Biochemist: The target is an arrestin-like N-terminal domain-containing protein from Planctomycetota, possibly just one domain of it.

Target sequence: MDPLISIQPSEPAAVYRPGDRFECEYQIDAVEATEVQAVEASLLWYTEGKGEDDMGVHFFQRRTSYDAEDHDLRALHRFKTDMPRSPLSYDGLLFRIRWCVRVRVFLRRGRSLVAEQPIQLGPRLTHLNPEPAATAESTGA

Starting minibinder, 80 residues: MLKIFDIFAEKMKEEANKRIVKKKGKELVSLLLKFSSEEEIDKFLYGILEDFAELGKNKSFSSPSTFKKLKKEVLKEIKQ

How does this design sit?

Structural biologist: Every structure and outcome here is a computed prediction, with no experimental measurement behind it. The binder uses two helices. On helix 2, Ile20 rests against target Trp45, Pro87, Phe95 and Ile97, Lys23 forms a salt bridge with target Asp54, and Lys24 hydrogen-bonds to the backbone of the target's Lys50 loop. Helix 3 covers target Tyr90, Leu93, Leu94 and Phe95, with binder Asp51 supplying hydrogen bonds in their midst.

Biochemist: What does the mutant L31Y+D51M do?

Structural biologist: Predicted affinity decreases sharply, and no reliable pose emerges. In the starting design, binder Leu31 only grazes target Lys50 and Gly51, whereas Asp51 hydrogen-bonds to target Tyr90 and the backbone of Leu93 and Leu94. Methionine cannot reproduce a carboxylate's bonds, which is the likelier problem, though the replacements are not separated.

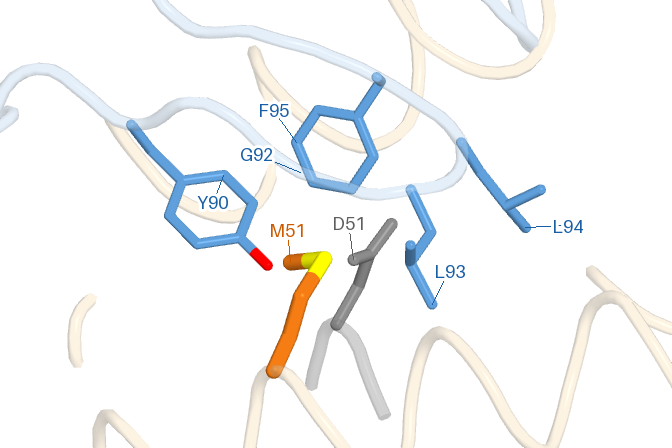
D51M laid onto the earlier pose near target Tyr90, Leu93 and Leu94, with the old side chain gray, the new one orange and target residues blue. Only one of the repeated predictions is pictured each time, with dashes for its possible hydrogen bonds; the discussion ignores those that don't recur across predictions.

Biochemist: How about N17W+R19I?

Structural biologist: That mutant is far less likely to bind, by the model, which cannot place it with confidence. Binder Asn17 normally touches target Pro87 and hydrogen-bonds to the backbone of Leu88, while Arg19 brushes target Trp45. Tryptophan may forfeit that bond and crowd the loop, but losing the arginine could matter too.

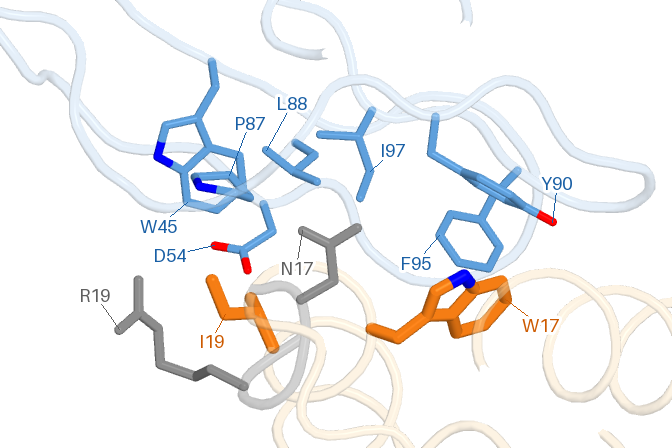
N17W+R19I laid onto the earlier pose, near target Trp45, Pro87 and Leu88.

Biochemist: And F35N+E54G?

Structural biologist: Computed binding goes down a long way, leaving the pose uncertain. Binder Phe35 has no lasting target contact to lose, but Glu54 leans on target Tyr90. Glycine removes that side chain and tends to loosen helices, so it may also disturb neighbouring contacts along helix 3.

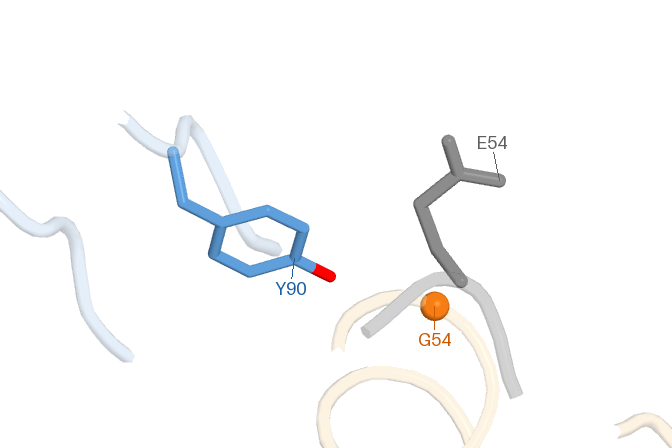
E54G beside target Tyr90.

Biochemist: What happens with E14D+K43L?

Structural biologist: Predicted affinity increases, and this becomes the incumbent, the design that further replacements build on. Binder Glu14 hardly reaches target Leu88, whereas the shorter Asp14 hydrogen-bonds to target Ser86. Binder position 43 makes no steady target contact as lysine or leucine. The new bond is a plausible cause, although leucine could help within the binder's own fold.

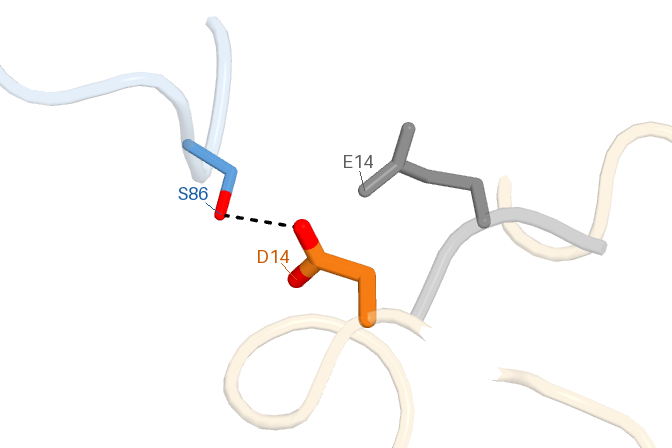
E14D beside target Ser86, with the old binder laid onto the new pose.

Biochemist: On that incumbent, what of G47Y+D51M?

Structural biologist: By the model, binding becomes much less likely, with no dependable pose. Binder Gly47 lies just against target Leu93 and Leu94, where a tyrosine ring may not fit. Methionine again removes the carboxylate that binder Asp51 offers this loop. Two poor mutants sharing D51M cast suspicion on it without isolating it.

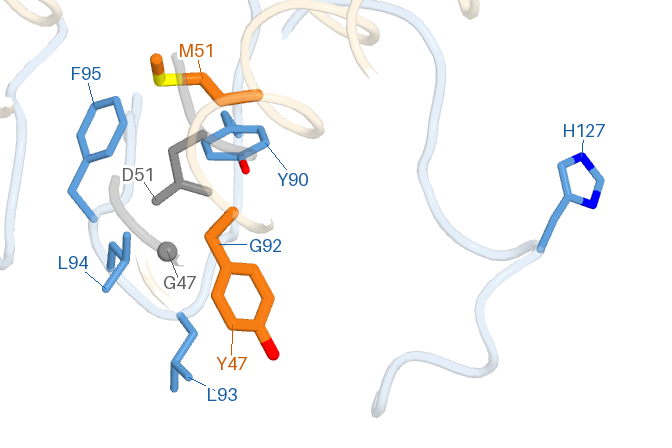
G47Y+D51M near target Tyr90, Leu93, Leu94 and Phe95.

Biochemist: How does K23R+L28R fare?

Structural biologist: There is a large decrease in predicted affinity, and the binder's placement is unresolved. In the incumbent, Lys23 pairs with target Asp54, and Leu28 nestles against target Lys50, Gly51 and Leu94. Arginine preserves the charge at 23, but at 28 it puts a positive charge near a target lysine and leucine, which seems the more disruptive change.

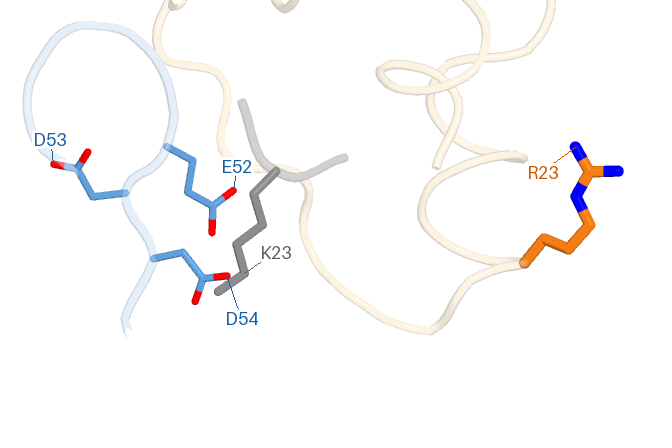
K23R laid onto the earlier pose, near target Glu52, Asp53 and Asp54.

Biochemist: What about A16T+I20W?

Structural biologist: Computed binding drops steeply, and no convincing complex forms. Binder Ala16 sits against target Pro87, and Ile20 fits among target Trp45, Thr47, Pro87 and Ile97. Tryptophan may be too large for that mostly hydrophobic patch, while threonine adds a branch and suits a helix less well than alanine. Either could contribute.

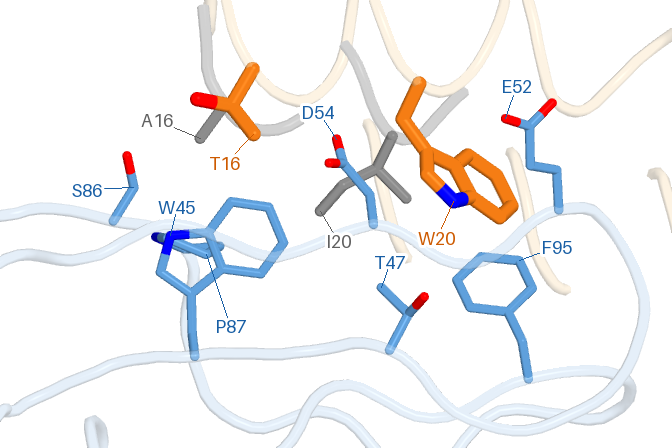
A16T+I20W laid onto the earlier pose, near target Trp45, Thr47 and Pro87.

Biochemist: And L28Y+E50N?

Structural biologist: Predicted affinity is essentially unchanged, so the incumbent stays. Binder Tyr28 keeps leucine's contacts with target Lys50 and Leu94, loses Gly51 and adds a hydrogen bond to the Lys50 backbone. Binder Asn50 lies against target Leu93 as glutamate does. Unless the effects cancel, position 28 tolerates a ring and position 50 needs no charge.

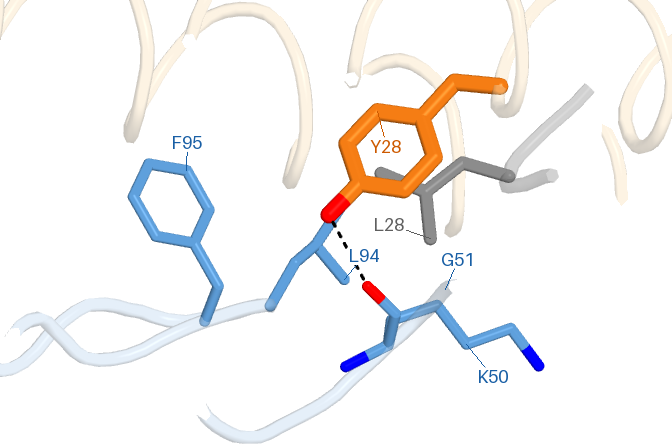
L28Y near target Lys50, Gly51 and Leu94.

Biochemist: What does E27T+E54H do?

Structural biologist: Computed binding goes up, and both replacements join the incumbent. Binder Glu27 touches only target Gly51, but Thr27 also meets Glu52 and hydrogen-bonds to its backbone. Removing a negative charge beside the target's acidic Glu52, Asp53 and Asp54 may help as well. Binder His54 keeps the contact with target Tyr90, and its share of the gain is unknown.

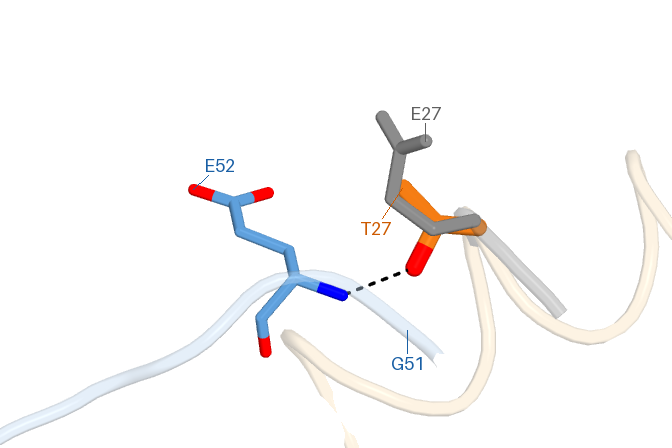
E27T beside target Gly51 and Glu52.

Biochemist: From there, how about L28I+F44L?

Structural biologist: The mutant is much less likely to bind, by the model. Binder Leu44 retains phenylalanine's contacts with target Lys50 and Leu94. Binder Ile28, however, keeps only target Lys50, giving up Gly51 and Leu94. Isoleucine branches closer to the backbone than leucine and may span the two target loops less well.

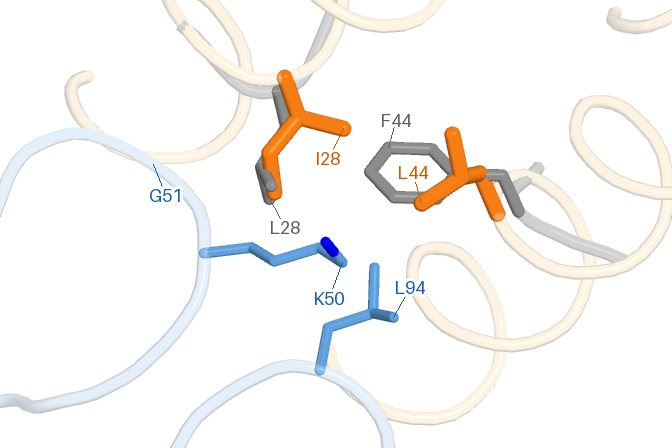
L28I+F44L near target Lys50, Gly51 and Leu94.

Biochemist: And L28I+F35E?

Structural biologist: Predicted affinity again decreases greatly. Here binder Ile28 reaches target Lys50 and Leu94 but still misses Gly51, and binder Phe44 loses target Leu94. New contacts elsewhere on helix 2 evidently do not compensate. Binder position 35 has no steady target contact before or after, which points toward the isoleucine.

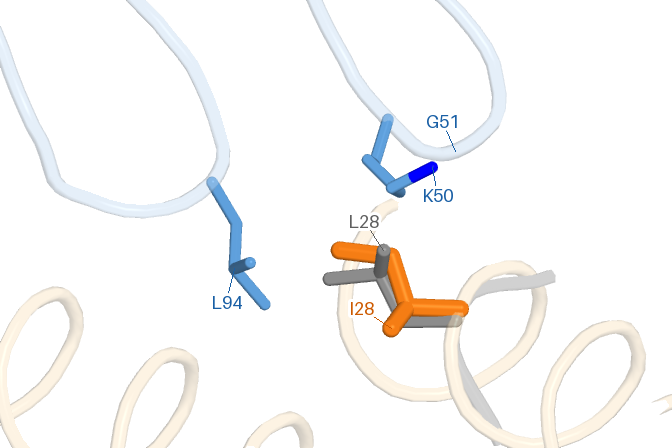
L28I beside target Lys50, Gly51 and Leu94.

Biochemist: What about L28I+S65E?

Structural biologist: Computed binding falls far below the incumbent's, this time without a trustworthy pose to inspect. Binder Ser65, on helix 4, makes no regular contact with the target. L28I has now fared badly with three different partners, so the shape of binder residue 28 probably matters beyond its hydrophobicity.

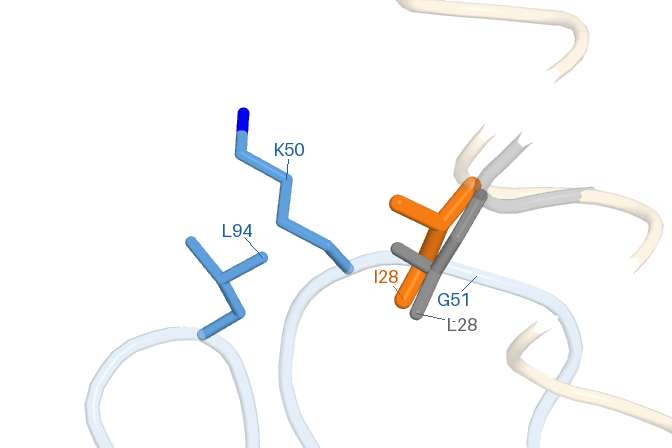
L28I with target Lys50, Gly51 and Leu94 around it.

Biochemist: How does K24W+G47F come out?

Structural biologist: The model finds it far less likely to bind and settles on no clear pose. The incumbent's Lys24 hydrogen-bonds to the backbone of target Lys50 and Gly51 and forms a salt bridge with Asp53. Tryptophan lacks that charged tip, and phenylalanine at binder position 47 adds bulk close to target Leu93 and Leu94.

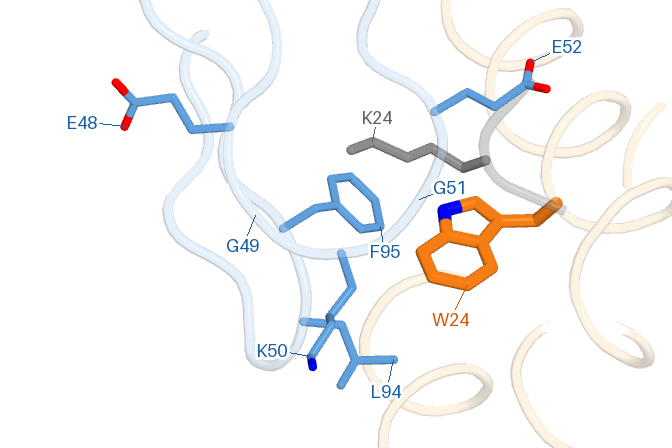
K24W near target Lys50, Gly51, Glu52 and Phe95.

Biochemist: And K24W+G47M?

Structural biologist: Predicted affinity decreases heavily here too. Binder Trp24 lies against target Lys50, Gly51, Leu94 and Phe95, and Met47 against target Leu93 and Leu94. But the lysine's hydrogen bonds and salt bridge are gone, as is the bond from binder Thr27 to target Glu52. Added hydrophobic contact apparently cannot replace that polar network, though methionine may share the blame.

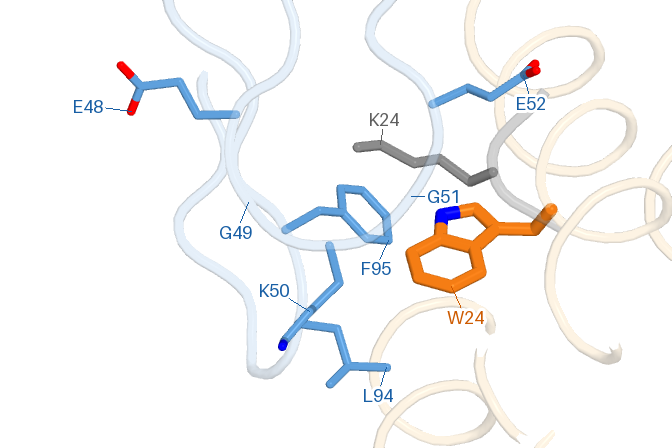
K24W near target Lys50, Gly51, Leu94 and Phe95.

Biochemist: What happens with L31T+H54M?

Structural biologist: Computed binding holds about level, and neither replacement is kept. Binder Thr31 gives up leucine's faint contact with target Gly51. Binder Met54 rests on target Tyr90 as histidine does, and binder Leu55 now joins it. Glutamate, histidine and methionine all reach that ring, suggesting that it accepts varied partners.

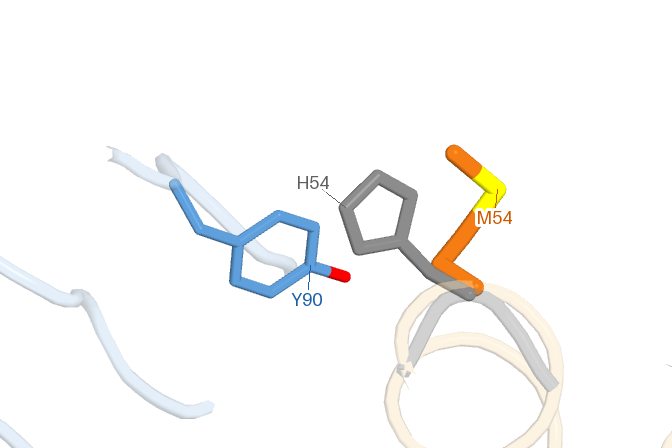
H54M beside target Tyr90.

Biochemist: How about F35E+F44L?

Structural biologist: This mutant is more likely to bind, by the model, and becomes the incumbent. Binder Leu44 keeps target Leu94 but loses Lys50, Glu35 makes no steady target contact, and binder Leu55 gains target Ile97. These small shifts do not clearly explain the gain. Each replacement fares badly alongside L28I, which strengthens the case against that isoleucine.

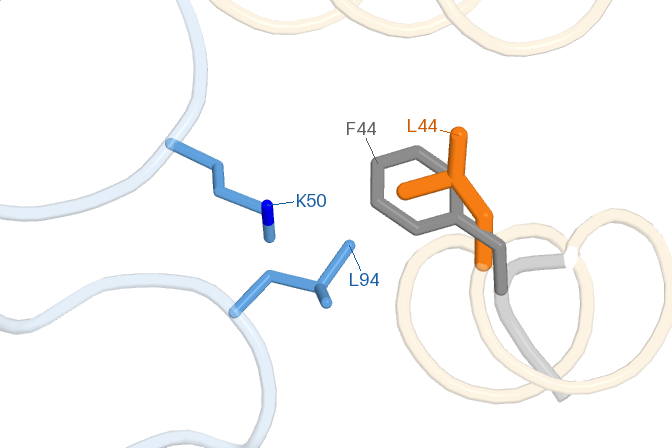
F44L near target Lys50 and Leu94.

Biochemist: Which design is best overall?

Structural biologist: This incumbent, carrying E14D+E27T+F35E+K43L+F44L+E54H. Its predicted affinity is far above the starting design's, and its interface is modelled with confidence.

Final sequence: MLKIFDIFAEKMKDEANKRIVKKKGKTLVSLLLKESSEEEIDLLLYGILEDFAHLGKNKSFSSPSTFKKLKKEVLKEIKQ

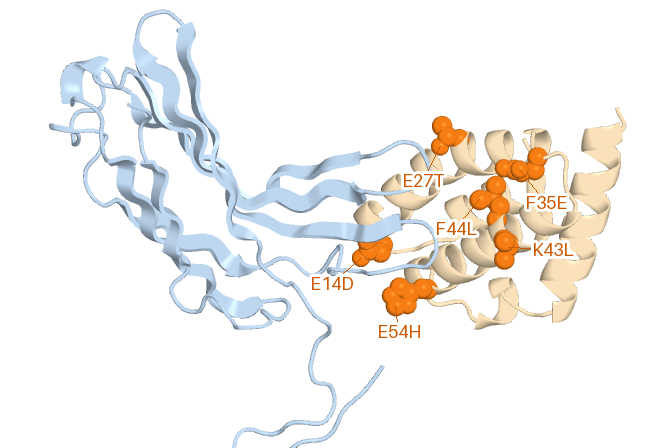
The whole final complex, with the target pale blue, the binder pale orange and side chains that differ from the start as orange spheres.

Biochemist: So what does this target want from a binder?

Structural biologist: The predictions favor polar anchors surrounded by closely fitting hydrophobic side chains. Binder Lys24 bonds to the backbone of target Lys50 and Gly51 and pairs with Asp53, while binder Asp51 bonds to target Tyr90 and the backbone from Leu93 to Phe95. Binder Arg19 and Lys23 offer positive charge to target Asp54. Short hydrogen-bonding residues at binder positions 14 and 27 accompany gains, though neither is tested alone.

For packing, the favored binder has Ile20 on the target's Trp45 patch, Leu28 spanning the two target loops, Leu44 and Ile48 on target Leu94, and Phe52 and Leu55 on target Phe95. Tyrosine appears tolerable at binder position 28, and position 54 seems chiefly to need a side chain that reaches target Tyr90.

The predictions argue most consistently against isoleucine at binder position 28, tryptophan at 24 and methionine at 51. Bulky residues at 17, 20 or 47, arginine at 28 and glycine at 54 also look unfavorable, with the caution that each comes paired with another replacement.